The target was a luciferase-like domain-containing protein from Mycolicibacterium smegmatis, possibly a single domain of the full protein. Its site consisted of an exposed β-strand edge, the helices beside it and a few neighbouring loops. The binder was a 65-residue minibinder.

Target sequence: MLDTARDRFAGAMPGMVTPEYTAIARERLGPDRLLVVGLYVVLDTDADAARETARVPLRFLMGMRSYVNSALRQGFSETDIETLSDDLVDRLVAWGSADDIAKQARQHREAGADHVYLSVLHNDTQPSGVAAARLLAPVLFG

Starting binder: QVYQTRLFLRKDKDGKKTIYYSSDEKINEKLLKGIKGYKIRVLEAEKDEDGNIKVKKVEVIKKEN

Here is the predicted structure of the unmutated complex.
């Protein structure tokens, strides 16, 4: 059972977990095993625009049983999952300013993640590639 | 249309914290293996104007012993 749980968290997690779930994963792995969290992010302080961007990959992922089951274990209702509610989006995806995103990344590190990597999502107007790296590098190093 | 770039916080050969990034899923799978403890070798990369590393080609090296 412990080896199965370790294999499920074998040094990486999907980018669809809350900081609270990261803490649960740390407890299950114990203090010594590598825990890596992927965090989906959107650099946009317009809540409607950020959530719309986030919902594109979420809609795809929530078509898969493993992701639905994970969201249910994290405490989301079936309605939250079916509608991709604002509460679900806000808790699973870090959107906002670079400082907002850095705060959520720090929450995962404080919850026990050894590493946090960012999956930066963007539409035509949101920062991408070089621009996203520029905005996020200073706050990630702090 | 929604696009994705992954950013990894890593130490470079001098021990300096640096952002490594790519929009290529195959590259990102290999970079993630580096975080999981595999040795990786960045074969091609561009240092951007801010000093962050855009990864163009990477390989996973088998661990010794």
């Amino acid at each position: 059972m412990l080896d199965t749980a370790r294999d499920r968290f074998a040094g990486a997690m999907p980018g669809m977990v809350t900081p609270e779930y990261t803490a649960i994963a740390r407890e299950r792995l114990g203090p010594d095993r590598l825990l890596v969290v992927g965090l989906y992010v959107v650099l946009d302080t317009d809540a409607d625009a950020a959530r719309e961007t986030a919902r594109v990959p979420l809609r795809f992922l929530m078509g898969m049983r493993s992701y639905v089951n994970s969201a249910l274990r994290q405490g989301f209702s079936e309605t939250d999952i079916e509608t991709l509610s604002d509460d679900l989006v806000d808790r699973l995806v870090a959107w906002g300013s670079a400082d907002d995103i850095a705060k959520q990344a720090r929450q995962h590190r404080e919850a026990g993640a050894d590493h946090v990597y960012l999956s930066v999502l963007h539409n035509d107007t949101q920062p991408s590639g070089v621009a996203a790296a520029r905005l996020l590098a200073p706050v990630l190093f702090g | 249309q929604v696009y994705q770039t992954r950013l990894f916080l890593r130490k470079d050969k001098d021990g300096k914290k640096t952002i490594y990034y790519s929009s290529d899923e195959k590259i990102n799978e290999k970079l993630l293996k580096g975080i999981k403890g595999y040795k990786i070798r960045v074969l091609e990369a561009e240092k951007d104007e801010d000093g962050n590393i855009k990864v163009k080609k990477v390989e996973v090296i088998k661990k010794e012993n």

All structures and binding effects described here were computed, and none was measured in the laboratory.

In the starting model, the binder's first strand paired with the target's, with backbone hydrogen bonds from binder Y3, T5 and L7 to target H122, V120 and L118, respectively. On one side, binder L7, L9, I19 and Y21 met a helical surface running from target V130 to F141. On the other, the binder's helix lay over target V36, H115 and Y117. Each variant was compared with the parent sequence, meaning the best design up to that point.

The first edit was I35->Q, in the binder's helix, where the isoleucine rested against target V36 and H115. The variant was predicted to bind far worse, and no reliable complex emerged. Replacing a branched hydrocarbon with a polar amide may have cost the helix a hold that it needed in this parent sequence.

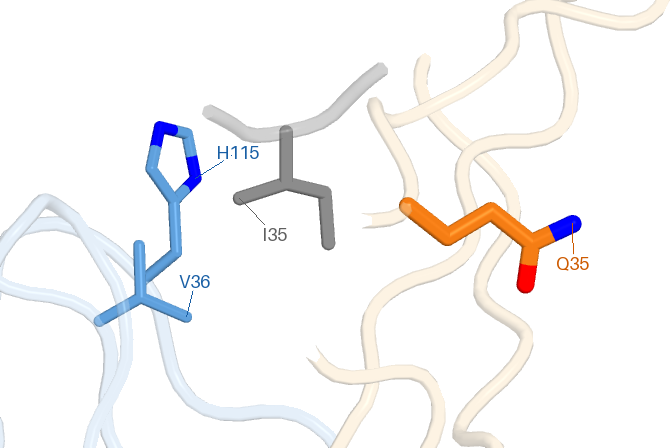
I35->Q near target V36 and H115, laid onto the parent's pose, with the old side chain gray, the new one orange and target residues blue. These views use one predicted model apiece and draw its polar contacts as dashes; the text follows the consensus of the predictions, so the two can differ.

L9->E changed a leucine in the binder's first strand that lay against target F141. The modelled interaction became much weaker, with no dependable placement of the binder. A carboxylate is costly to take out of water, and a phenylalanine ring probably offered little in return.

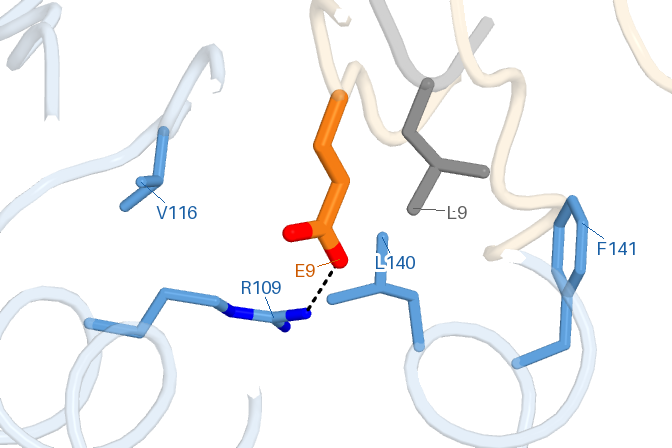
L9->E with target R109, V116, L140 and F141.

In the binder's second strand, Y21->M replaced a tyrosine that covered target V130 and A133. This variant was far inferior by the score, and its pose was uncertain. Methionine is hydrophobic too, so the broad, rigid shape of the ring, or its hydroxyl, may have been what mattered.

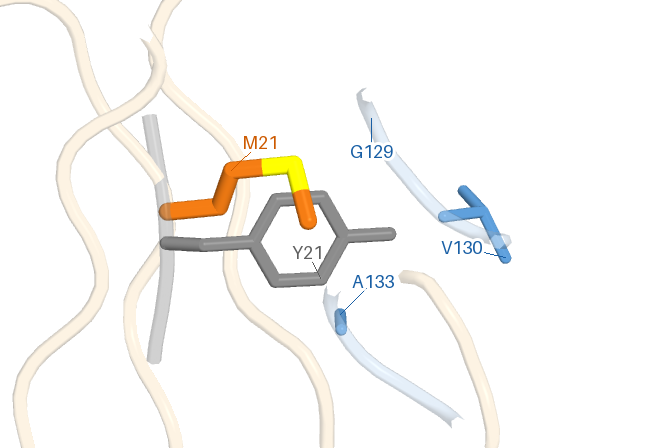
Y21->M with target G129, V130 and A133.

K17->V + L32->I altered a second-strand lysine touching target F141 and a helix leucine touching target Y117. Predicted binding fell sharply, and the model could not settle on a complex. Both new side chains branch at the β-carbon, which changes their reach and suits a helix less well, but the loss could not be assigned to either edit.

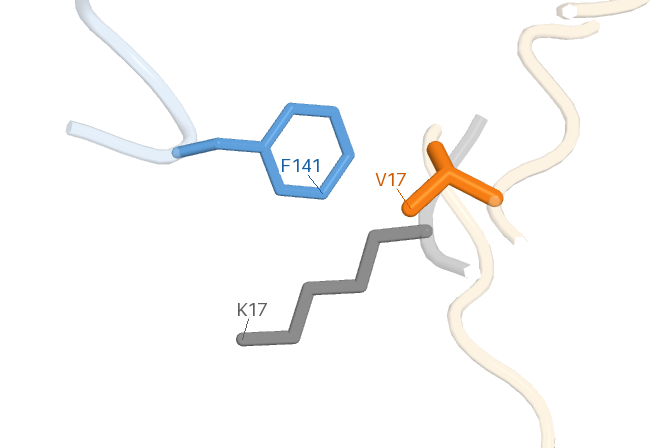
K17->V beside target F141.

R6->M was made in the paired strand, where the arginine lay against target Y117 and S119 and hydrogen-bonded to the serine. The modelled interaction weakened greatly. The methionine kept only the Y117 contact, while binder I35 left target H115 for M13 and Y117. Losing the polar link to S119 probably contributed, as did perhaps the rearranged helix contacts.

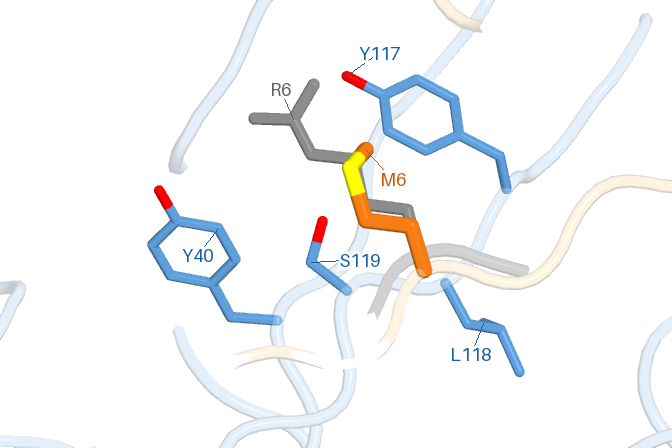
R6->M with target Y40, Y117, L118 and S119.

R6->Y + Y21->Q replaced that same arginine, the partner of target Y117 and S119, along with the tyrosine over target V130 and A133. The variant was predicted to bind much worse and gave no trustworthy pose. Both positions had already proved sensitive on their own, so either edit could have been responsible.

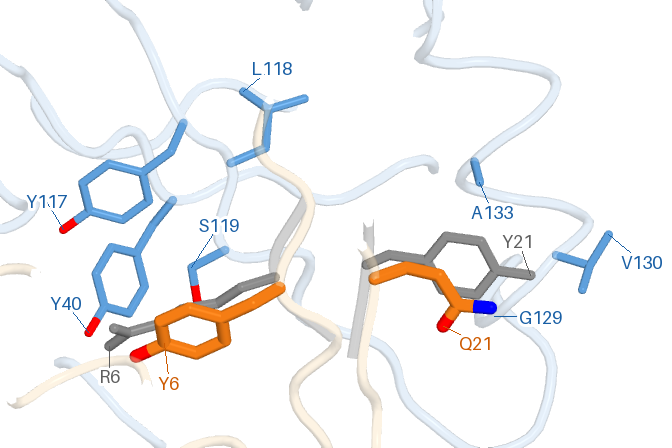
R6->Y + Y21->Q with target Y40, Y117, L118, S119, G129, V130 and A133.

R6->W put a tryptophan in place of the arginine at target Y117 and S119. By the score it was far inferior, and the binder's position was unresolved. An indole can donate a hydrogen bond, but it is bulky and rigid, and it presumably could not follow the arginine's flexible path to the serine.

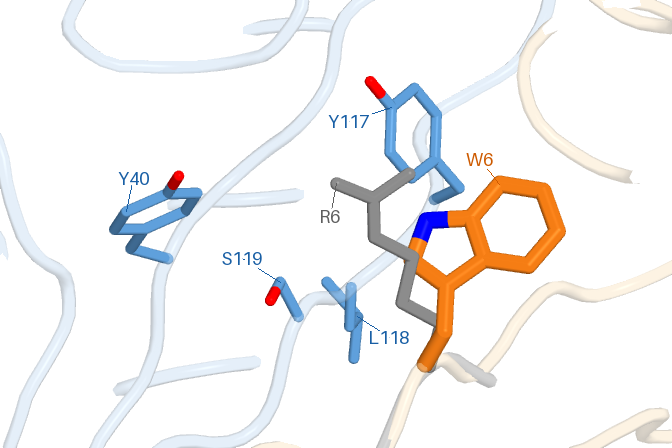
R6->W with target Y40, Y117, L118 and S119.

At the binder's N-terminus, Q1->K changed a glutamine that only grazed target H122 and N123. The modelled interaction was much weaker, and no convincing complex formed. Such slight contacts did not explain so large a loss.

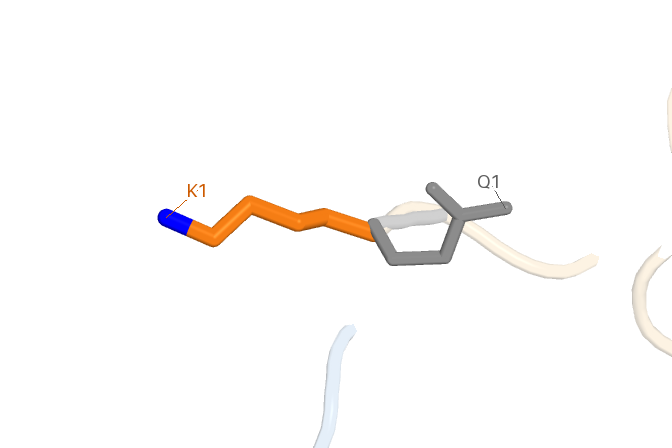
Q1->K, with no target residue close enough to be drawn.

L7->A + K17->E involved a leucine that paired with target L118 through its backbone and reached V120, A133 and L136 with its side chain, plus the lysine next to target F141. The pair was predicted to bind far worse, without a reliable pose. It removed nonpolar bulk and reversed a charge at once, so this variant could not separate the two effects.

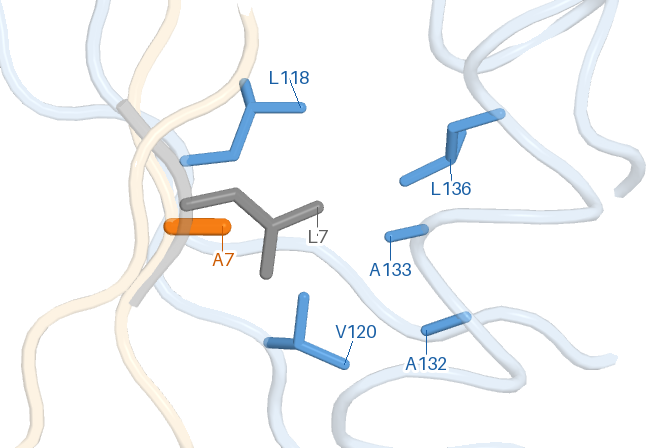
L7->A with target L118, V120, A132, A133 and L136.

L7->A was then made alone, shortening the side chain that sat among target V120, A133 and L136. It too was far inferior by the score and could not be placed with confidence, so this edit was sufficient for a large loss. Alanine can still make backbone hydrogen bonds, which suggested that the missing element was the leucine's filling of the space between the target's strand and helix.

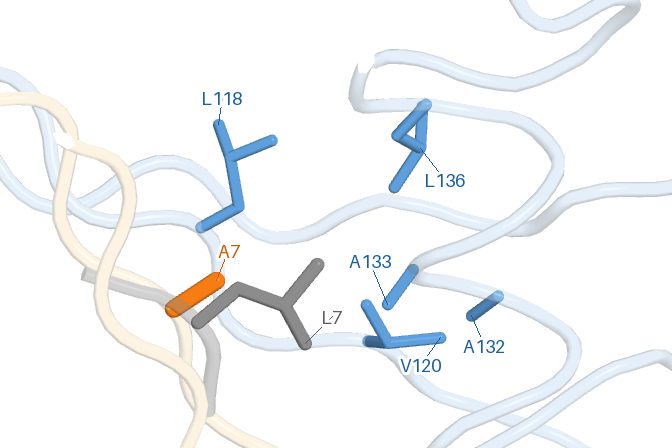
L7->A as a single edit, with target L118, V120, A132, A133 and L136.

L32->T changed the binder helix leucine that leaned on target Y117. Predicted binding dropped steeply, leaving the pose in doubt. Threonine is shorter, more polar and less suited to a helix, and it probably covered the aromatic ring poorly.

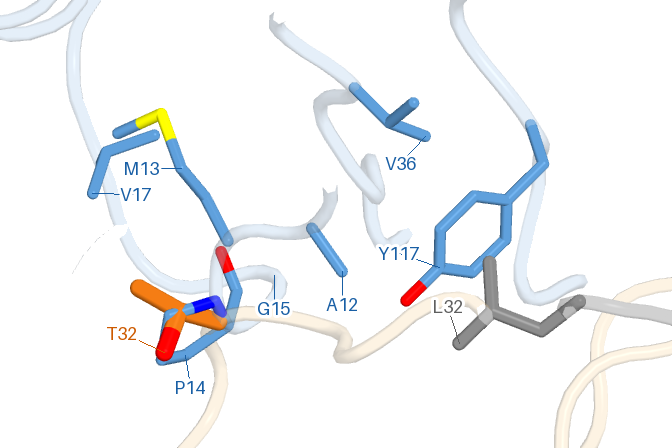
L32->T laid onto the parent's pose, with target A12, M13, P14, G15, V17, V36 and Y117.

Further along that helix, K36->L replaced a lysine that merely brushed target A10, G11 and L34. The variant was predicted to bind better and became the parent sequence. The new leucine settled against target A12 and V36, and binder L7 gained a contact with target L140. A charged side chain had apparently been making poor use of a small nonpolar patch that leucine could cover.

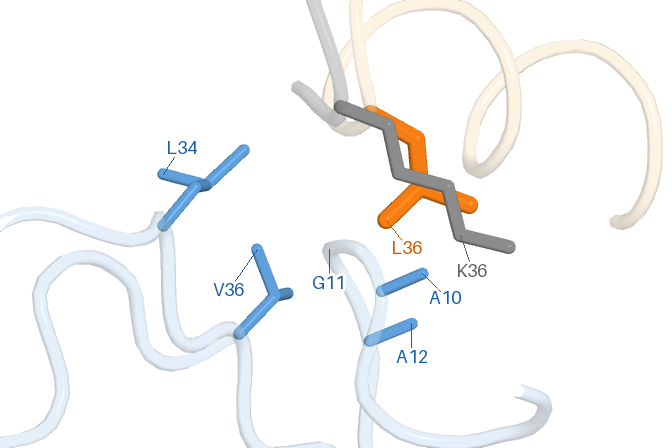
K36->L with target A10, G11, A12, L34 and V36.

I35->Q was tried again on this new parent sequence, where the isoleucine still touched target V36 and H115. This time the modelled interaction was essentially unchanged, and the edit was not kept. The glutamine held both contacts. The neighbouring binder L36 plausibly now anchored the helix well enough to make the isoleucine dispensable, a reminder that an edit's effect depends on its background.

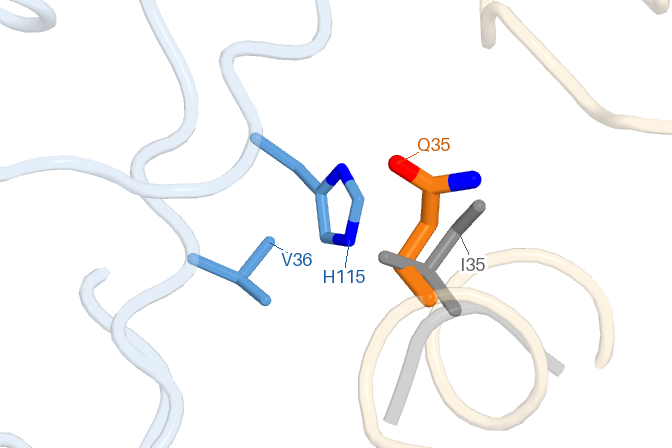
I35->Q in the L36-containing binder, with target V36 and H115.

L9->E was also repeated, with the leucine now touching both target L140 and F141. The variant was predicted to bind far worse, and again no credible pose was found. The added helix contacts evidently could not make up for a charge placed against these two hydrophobic residues.

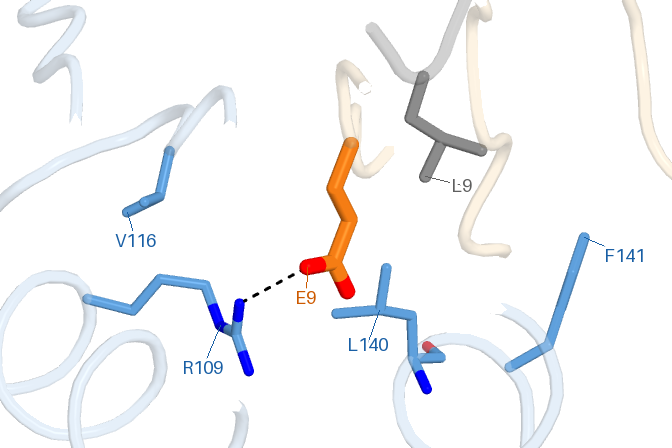
L9->E in the L36-containing binder, with target R109, V116, L140 and F141.

R10->L + I35->Q combined a change to a first-strand arginine that had no persistent target contact with a change to the isoleucine on target V36 and H115. This variant was superior by the score, and both edits passed into the parent sequence. Binder Q35 kept those two contacts, L10 made no lasting ones, and binder Q4 lost its hydrogen bond to target S119. Because I35->Q alone had been neutral on the same parent, the gain likely came from R10->L or from the combination. The contacts did not explain it, though an effect on the binder's own fold was possible.

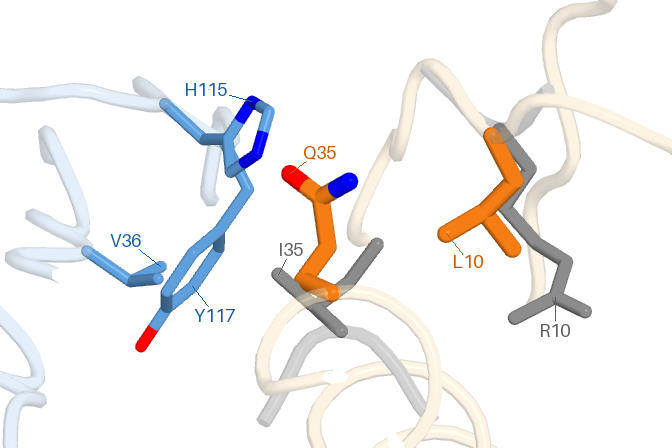
R10->L + I35->Q with target V36, H115 and Y117.

R6->H replaced the arginine that, in this parent sequence, touched and hydrogen-bonded to target S119. The modelled interaction got weaker, and the edit was dropped. Yet the histidine kept the hydrogen bond and added contact with target Y117, and binder Q4 regained its own bond to S119. A bond to the serine was therefore not the whole story. Arginine's length, flexibility or charge may also have counted, which would fit every replacement tried here.

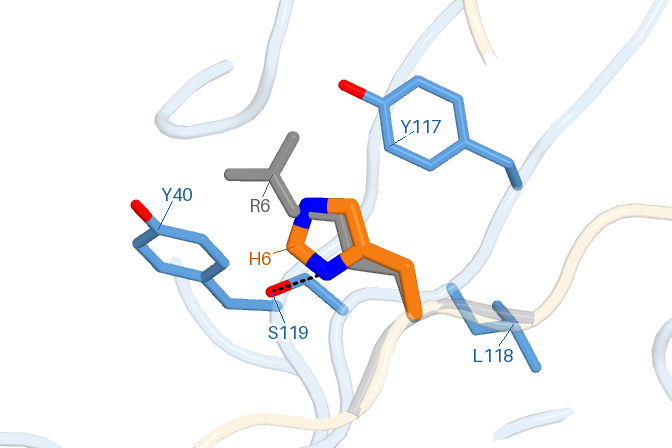
R6->H with target Y40, Y117, L118 and S119.

Q4->E + L9->P changed two residues of the binder's first strand, a glutamine against target L121 and the leucine against target L140 and F141. The variant was predicted to bind worse and was set aside. The glutamate kept L121 and hydrogen-bonded to target S119, and binder T5 picked up target G129. The proline held only F141, and binder I19 also lost L140. Reduced cover of L140 and proline's poor fit in a strand were plausible causes, but neither edit was tested alone.

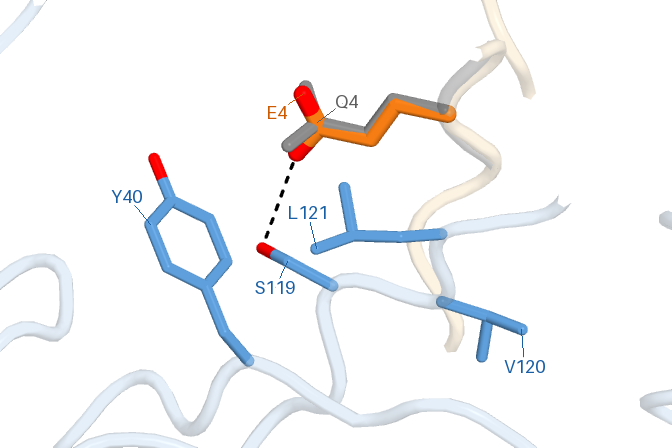
Q4->E with target Y40, S119, V120 and L121.

The best design overall carried R10->L + I35->Q + K36->L. It was predicted to bind far better than the starting binder, with a confidently modelled interface.

Final binder: QVYQTRLFLLKDKDGKKTIYYSSDEKINEKLLKGQLGYKIRVLEAEKDEDGNIKVKKVEVIKKEN

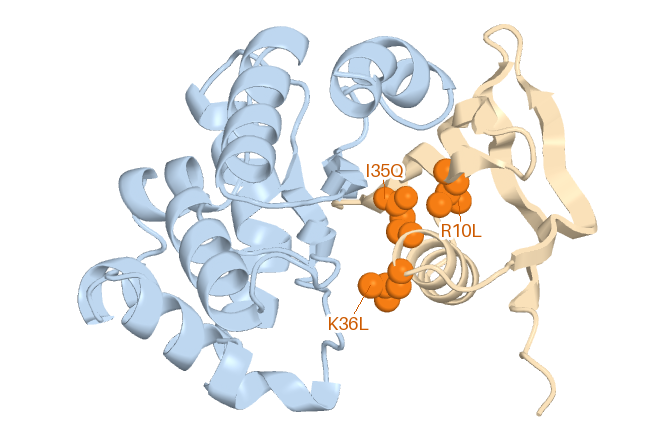
The whole final complex, with the target pale blue, the binder pale orange and the side chains that differ from the start as orange spheres.

Taken together, the predictions favored a binder strand paired through positions 3, 5 and 7 with target H122, V120 and L118, and flanked by hydrophobic side chains. Toward the target's helix, they favored a full-sized leucine at binder position 7, a leucine at 9 against target L140 and F141, and a tyrosine at 21 over target G129 and A133. Binder I19 on target A137, L140 and F141, and the salt bridge from binder D50 to target R134, also held in the final model but were never varied.

On the other face, the predictions favored arginine at binder position 6 for target S119, leucine at 32 on target Y117, and leucine at 36 on target A12 and V36. With L36 present, position 35 accepted glutamine, and leucine at 10 accompanied a further predicted gain without any steady target contact. The changes to avoid were a negative charge at 9, a smaller side chain at 7, threonine at 32, methionine at 21, methionine or a ring at 6 and, for reasons the contacts left unclear, lysine at 1.